Scientist: The target is the cell division protein FtsJ from Paenibacillaceae.

Target sequence: MINVYLDDLRPRPKGFKLARTVKQCLRLIKRNKVNILSLDYDLGFGSPSGFEVVAYMIRTRRFPKIIILHTANPFGRVRMYSALKQNKPEKVPLLVRPERIYLNFFN

Starting nanobody sequence: EVQLVESGGGLVQPGRSLTLSCAASGFSLSRSLMGWYRQAPGKQRELVAAIRKVATHYADSVKGRFTISRDNAKNSIYLQMNSLRPEDTALYYCAAVFPEDPVQQYWGQGTQVTVSS

The predicted pose of the binder on its target:
Amino acid sequence: MINVYLDDLRPRPKGFKLARTVKQCLRLIKRNKVNILSLDYDLGFGSPSGFEVVAYMIRTRRFPKIIILHTANPFGRVRMYSALKQNKPEKVPLLVRPERIYLNFFN
Amino acid sequence: EVQLVESGGGLVQPGRSLTLSCAASGFSLSRSLMGWYRQAPGKQRELVAAIRKVATHYADSVKGRFTISRDNAKNSIYLQMNSLRPEDTALYYCAAVFPEDPVQQYWGQGTQVTVSS
Repeated sequence: MINVYLDDLRPRPKGFKLARTVKQCLRLIKRNKVNILSLDYDLGFGSPSGFEVVAYMIRTRRFPKIIILHTANPFGRVRMYSALKQNKPEKVPLLVRPERIYLNFFN
Repeated sequence: EVQLVESGGGLVQPGRSLTLSCAASGFSLSRSLMGWYRQAPGKQRELVAAIRKVATHYADSVKGRFTISRDNAKNSIYLQMNSLRPEDTALYYCAAVFPEDPVQQYWGQGTQVTVSS
């Protein structure tokens, strides 16, 4: 079981496999059982956003044990959180990091 | 039908101010996340500012200089841009997302801001 960190620029946290693109992230998800999946939204000029990984999970019903949204982009956060909350299994936690950002835009 | 119409762009000198407006129709502002993006030639489109209810967010590059606001009676949001710099030159877009339908993000046509001496 692996942890996956999707971000085009930031260094990976300790204990995570790094994906710089949606394609790389999907390759890791297809080939491995995933414990924590941590997603950014903005992945660089001309690149598909992290929302495409969310869409893949929902379409295929393949979910990690834990989902983290670590994007600072409030549009991406609202889109990904709302889609996942509406579609994920109840047993799969969905977290926003840092937590104070979550509280600012969902109430 | 959801529509977003921007206005207020123009050519200004460095250090001056502009106010951008975005008139929205076909939805209630109170339930949406709205904001401003900008895109300079050859660069990524970047988030500038966002507002939902009373919560606001700003990009670090504009914090302290730009203010996002909303007027529910006019169904509009605004971007007050003070202390403008040449690097603020971009096409500015209004954007909206509804949590109930998060697949769709709505965009205006954009308004050009050019900061040049």

Colleague: Every effect described here rests on a model's assessment of a predicted interface, so structures and outcomes alike are computed, not measured.

Scientist: Does T56Y in the binder's CDR2 leave binding intact?

Colleague: No, it is predicted to impair binding severely. Thr56 only grazes the target's Phe105, and with tyrosine there the model cannot place the binder reliably. So slight a contact doesn't explain the loss. The starting design remains our reference.

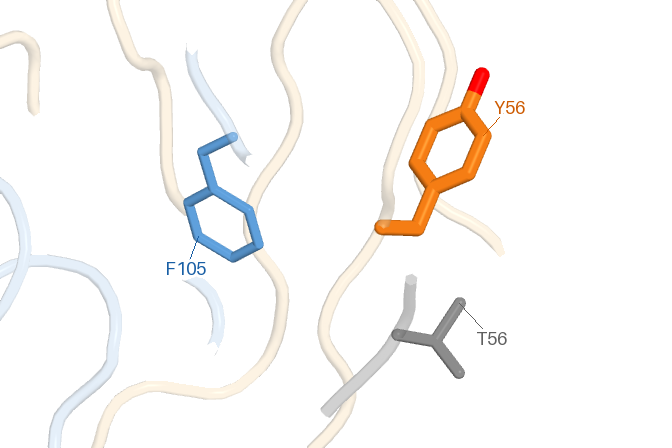
T56Y beside target Phe105, with the old side chain in gray, the new one in orange and the target in blue. Only one of the repeated predictions is pictured each time, with dashes for its possible hydrogen bonds; a bond that most other predictions lack is treated as absent in the text.

Scientist: Tell me whether G35V in CDR1, together with Q105W in CDR3, affects binding.

Colleague: It seems to: predicted binding weakens sharply. The binder's Gly35 brushes target Phe75, and its Gln105 rests against the same residue. The mutant has no trustworthy pose. Both replacements add bulk near that ring, so crowding is plausible, but neither can be blamed alone.

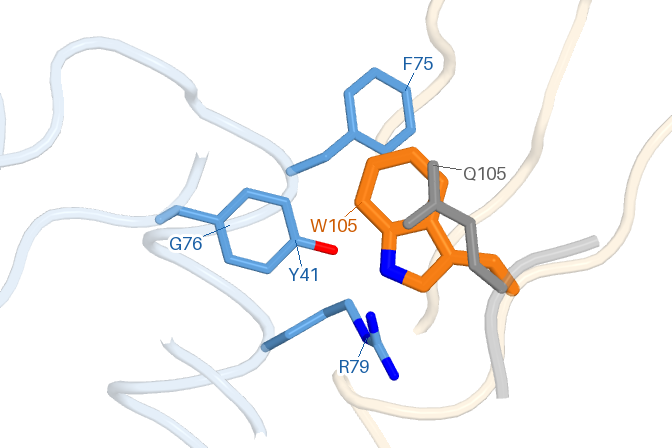
Q105W overlaid on the reference pose, with target Tyr41, Phe75, Gly76 and Arg79.

Scientist: Does pairing A96N with Q105Y, both in CDR3, help or hurt?

Colleague: It hurts badly in the prediction. In the reference, binder Ala96 hardly reaches target Phe75, while Gln105 lies against it. No convincing complex emerges for the mutant, so I can't separate the effect of the polar asparagine from that of the larger tyrosine.

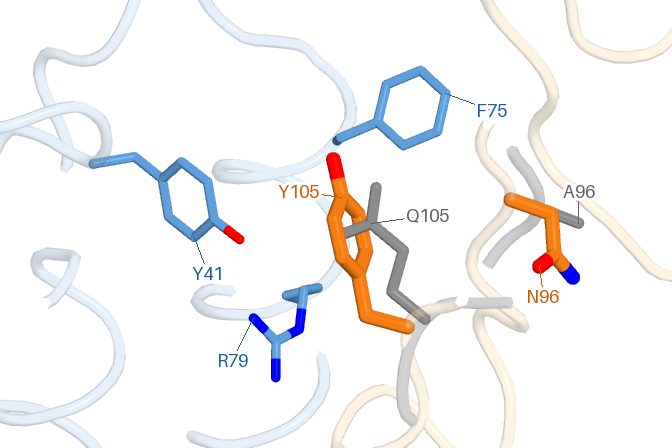
A96N and Q105Y near target Tyr41, Phe75 and Arg79.

Scientist: Does binding survive L33W with V97L?

Colleague: No, it is expected to suffer greatly. Leu33 in CDR1 nestles among the target's Pro74, Phe75, Val78 and Phe105, and Val97 in CDR3 meets target Phe75 and Arg79. The mutant's placement is uncertain. Both replacements remain hydrophobic, which suggests that size and shape matter on this nonpolar patch.

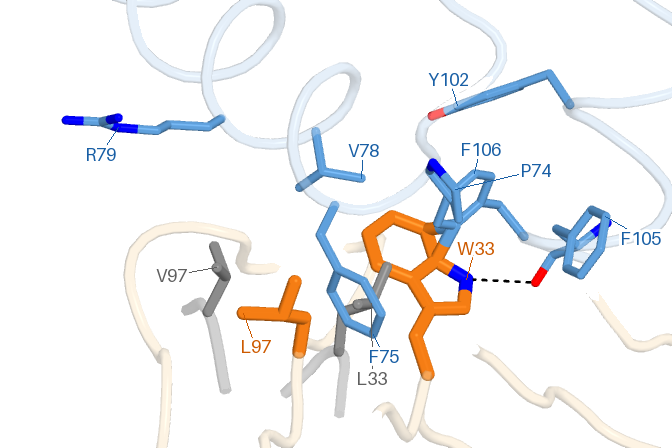
L33W and V97L among target residues including Pro74, Phe75, Val78, Arg79 and Phe105.

Scientist: Tell me whether A55P plus A96F changes how the binder binds.

Colleague: Apparently so: modelled binding is much weaker. Ala55 in CDR2 touches target Phe105, and Ala96 in CDR3 skims target Phe75. Proline could distort its loop, or phenylalanine could be too large, but without a dependable structure both are guesses.

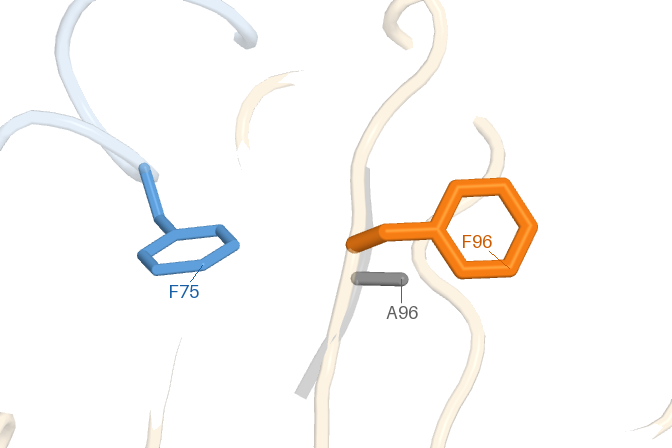
A96F beside target Phe75.

Scientist: Does A50I on its own help or hurt?

Colleague: It hurts, with a large predicted loss. Ala50 in CDR2 sets its methyl group against target Phe75, and the isoleucine mutant finds no clear binding position. I infer that there is little room for a larger side chain, even a hydrophobic one.

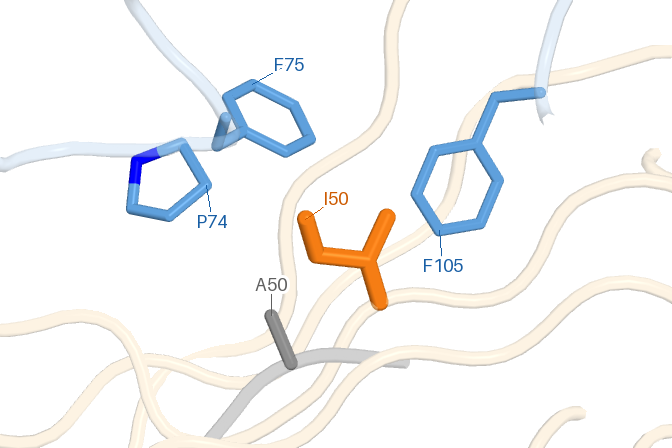
A50I with target Pro74, Phe75 and Phe105.

Scientist: Do A95L and V97Q together leave binding intact?

Colleague: No, computed binding falls steeply. Both original CDR3 residues contact target Phe75, and Val97 also meets target Arg79. Glutamine would bring a polar amide against the aromatic ring, which may be costly, but the pose is unresolved and this mutant isolates neither replacement.

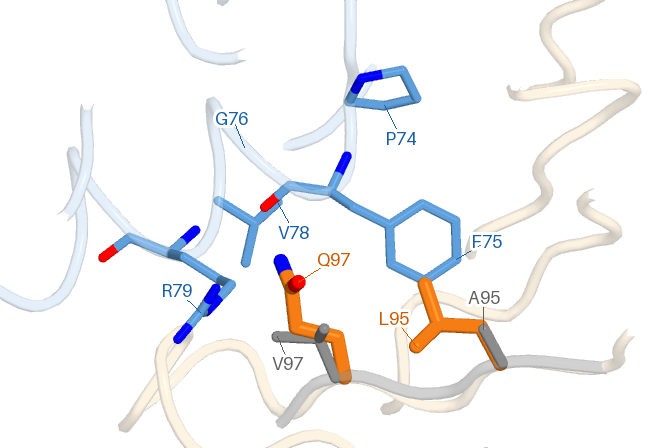
A95L and V97Q overlaid on the reference pose, with target Pro74, Phe75, Gly76, Val78 and Arg79.

Scientist: Tell me whether P102L in CDR3 affects binding.

Colleague: It seems to: binding is predicted to weaken greatly. The binder's Pro102 sits on a target helix at Arg79, Ser82 and Ala83, and its backbone hydrogen-bonds to Arg79. Leucine yields no credible pose. Proline's compact, rigid ring may hold the loop in a shape that suits this helix.

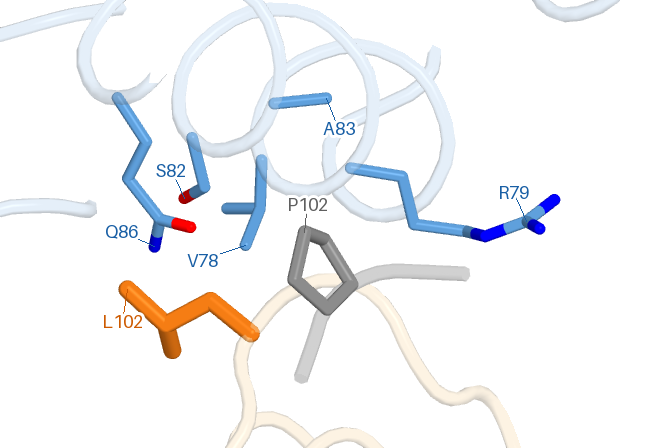
P102L beside target Val78, Arg79, Ser82, Ala83 and Gln86.

Scientist: Does Q105M help or hurt?

Colleague: It helps, according to the prediction. The binder's Met105 lies against target Phe75 as glutamine did, and binder Val97 gains a contact with target Val78. Methionine is similarly slender and flexible but lacks the polar amide, so it probably makes a better neighbor for the ring. This mutant becomes the reference.

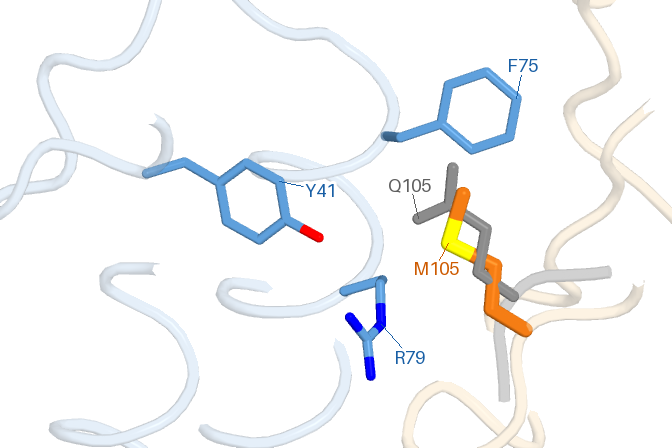
Q105M with target Tyr41, Phe75 and Arg79.

Scientist: With Met105 kept, does V103Y in CDR3 leave binding intact?

Colleague: Yes, and predicted binding improves. In the reference, binder Val103 makes a backbone hydrogen bond to target Arg79. Tyrosine keeps that bond and reaches target Phe51, which valine touches in the starting design but not after Q105M. Binder Ala50 loses contact with target Pro74, but the meeting of two aromatic side chains may outweigh that. The reference now carries Q105M and V103Y.

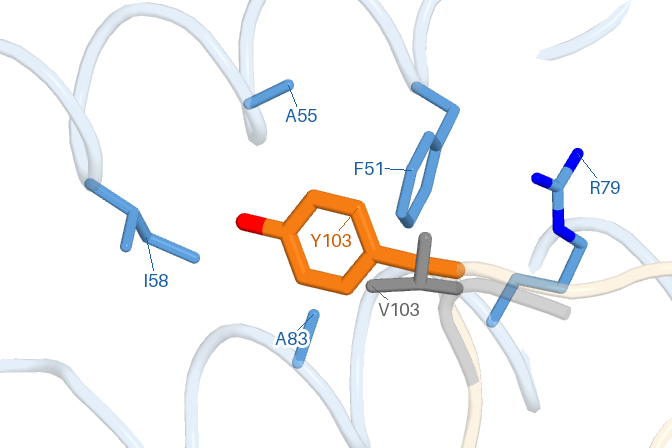
V103Y among target Phe51, Ala55, Ile58, Arg79 and Ala83.

Scientist: Tell me whether H57Y in CDR2 makes a difference.

Colleague: It doesn't appear to: modelled binding is about the same. Tyrosine covers the target's Pro74 and Phe105 just as histidine does, and binder Ala50 regains its contact with Pro74. Either ring seems able to do the job, and the reference keeps His57.

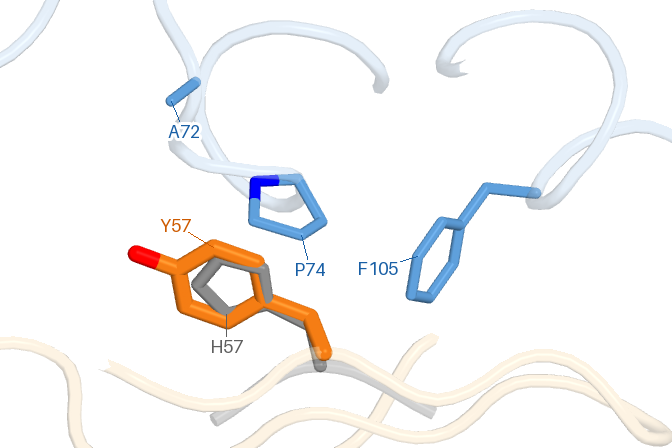
H57Y with target Ala72, Pro74 and Phe105.

Scientist: Does A50Y help or hurt?

Colleague: It hurts predicted binding considerably. Tyrosine touches target Pro74 as well as alanine's partner, Phe75, but the surrounding contacts shift. Binder Leu33 loses target Val78 and Phe105, and framework Leu47 loses target Asn73, while the binder's Leu33, Val97 and Pro99 pick up target Phe106. As with isoleucine, extra bulk here probably disturbs a close fit.

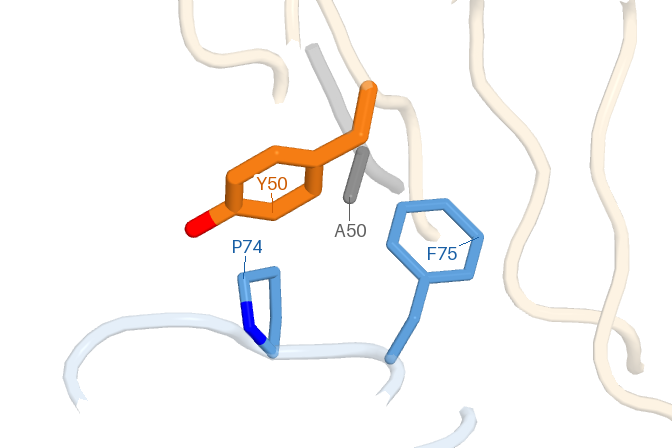
A50Y beside target Pro74 and Phe75.

Scientist: Is binding preserved with H57W?

Colleague: Yes, it is essentially untouched in the model. Tryptophan retains histidine's contacts with target Pro74 and Phe105 and adds a hydrogen bond to the backbone of target Ala72. Binder Ala50 also reaches Pro74. However, target Asn73 loses its hydrogen bond with binder Tyr37 and its contact with Leu47, and binder Val97 leaves target Val78. The gains and losses may cancel, and His57 stays.

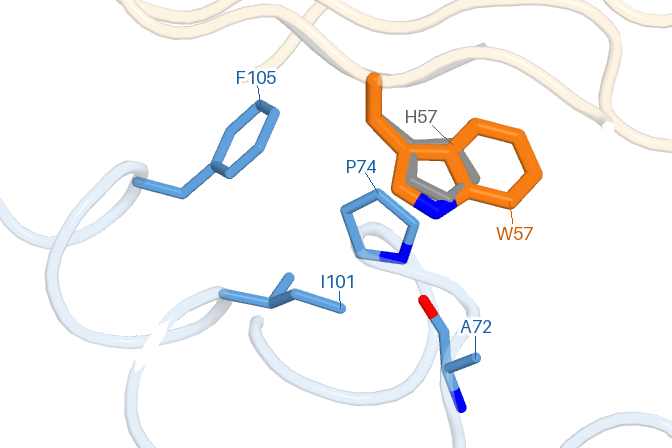
H57W with target Ala72, Pro74, Ile101 and Phe105.

Scientist: Tell me whether P102N affects how the binder holds the target.

Colleague: It seems to: computed binding is far weaker. Asparagine only brushes target Gln86, giving up proline's packing along the helix and its backbone hydrogen bond to target Arg79. Nearby, binder Pro99 loses its hydrogen bond to Gln86, and binder Tyr103 trades target Phe51 for Val78 and Arg79. With both leucine and asparagine faring poorly, proline's shape looks more important than polarity.

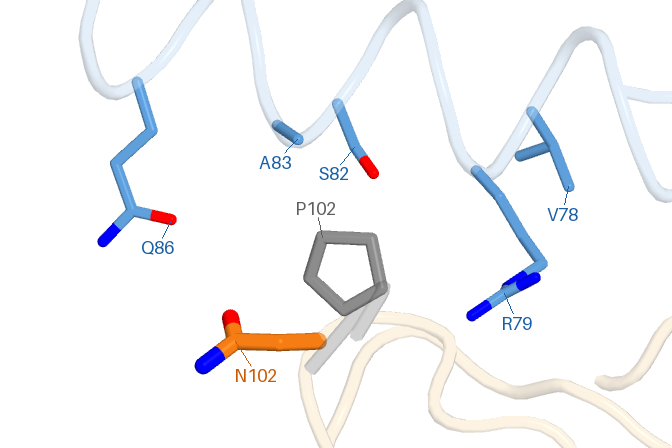
P102N beside target Val78, Arg79, Ser82, Ala83 and Gln86.

Scientist: Does V97I help or hurt?

Colleague: It hurts, and the predicted loss is large. Isoleucine keeps valine's contacts with target Phe75 and Arg79 but loses Val78, and binder Tyr103 loses its backbone hydrogen bond to Arg79. New hydrogen bonds, from binder Gln44 to target Gly44 and from binder Pro99 to target Ser82, apparently don't compensate. One extra carbon may be enough to shift CDR3 on the helix.

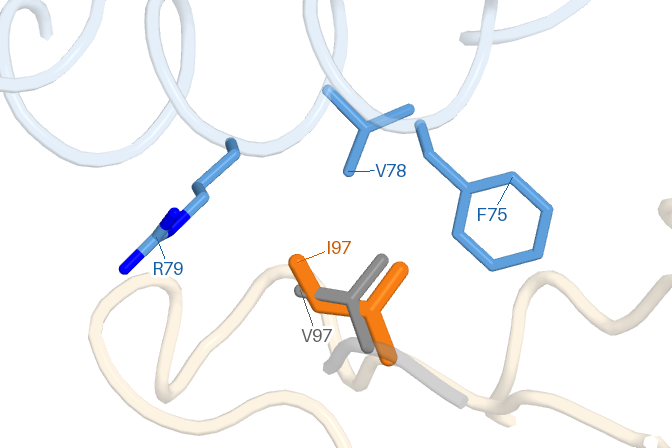
V97I with target Phe75, Val78 and Arg79.

Scientist: Does A95L combined with Y103F leave binding intact?

Colleague: Yes, and it is predicted to improve it. The binder's Leu95 contacts target Phe75 as alanine did. Its Phe103 keeps tyrosine's contact with target Phe51 and the backbone bond to Arg79, and adds the target's Ala55, Ile58 and Ala83. Binder Pro102 gains target Gln86, while the binder's Leu47, Val97 and Met105 lose target Asn73, Val78 and Phe75, respectively.

Dropping the hydroxyl may let the ring settle into a nonpolar pocket, though neither replacement can take the credit alone. Leu95 being acceptable here points toward V97Q as the trouble in the earlier pair, but the backgrounds differ. Both replacements enter the reference.

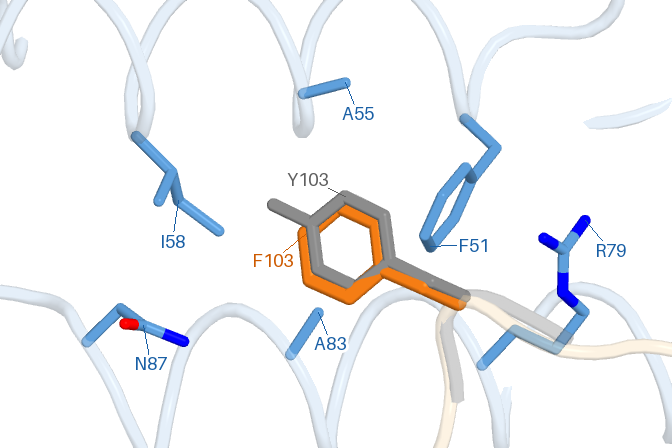
Y103F among target Phe51, Ala55, Ile58, Arg79, Ala83 and Asn87.

Scientist: Which design ranks highest overall?

Colleague: The one carrying A95L, V103F and Q105M relative to the start. Its predicted binding is far better than the starting design's, and its interface is modelled with confidence.

Final sequence: EVQLVESGGGLVQPGRSLTLSCAASGFSLSRSLMGWYRQAPGKQRELVAAIRKVATHYADSVKGRFTISRDNAKNSIYLQMNSLRPEDTALYYCLAVFPEDPFQMYWGQGTQVTVSS

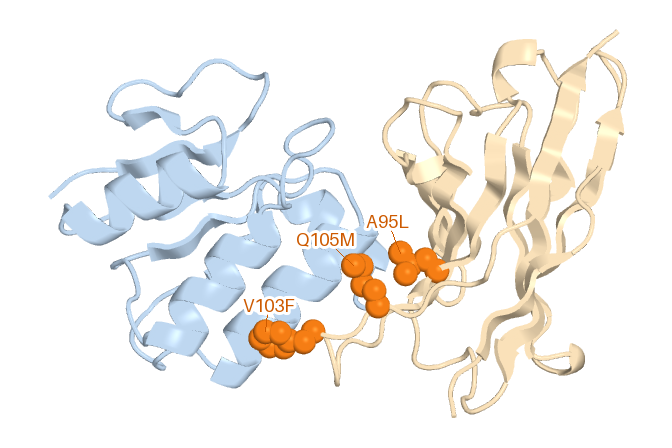
The final complex, with the target in pale blue, the binder in pale orange and side chains that differ from the start as orange spheres.

Scientist: So what does this target want from a binder?

Colleague: The predictions favor a closely fitted, mostly hydrophobic surface around target Phe75, supplied by the binder's Leu33, Tyr37, Leu47, Ala50, Leu95 and Val97. They favor an aromatic ring at binder position 103, facing target Phe51, Ala55, Ile58 and Ala83, with phenylalanine in the best design. Methionine is preferred over glutamine at binder position 105, where it ends up against target Arg79. Proline suits position 102, whose backbone joins that of 103 in hydrogen-bonding to Arg79. Binder position 57, over target Pro74 and Phe105, accepts histidine, tyrosine or tryptophan about equally.

In the binder, the predictions argue against enlarging Ala50, replacing Pro102, putting tyrosine at 56, or changing Val97 even to isoleucine. Large rings at 33, 96 and 105 fare poorly too, but appear only in paired replacements, so that warning is less certain. New contacts seem worth having only when the fit around the target's Phe75 and Arg79 is preserved.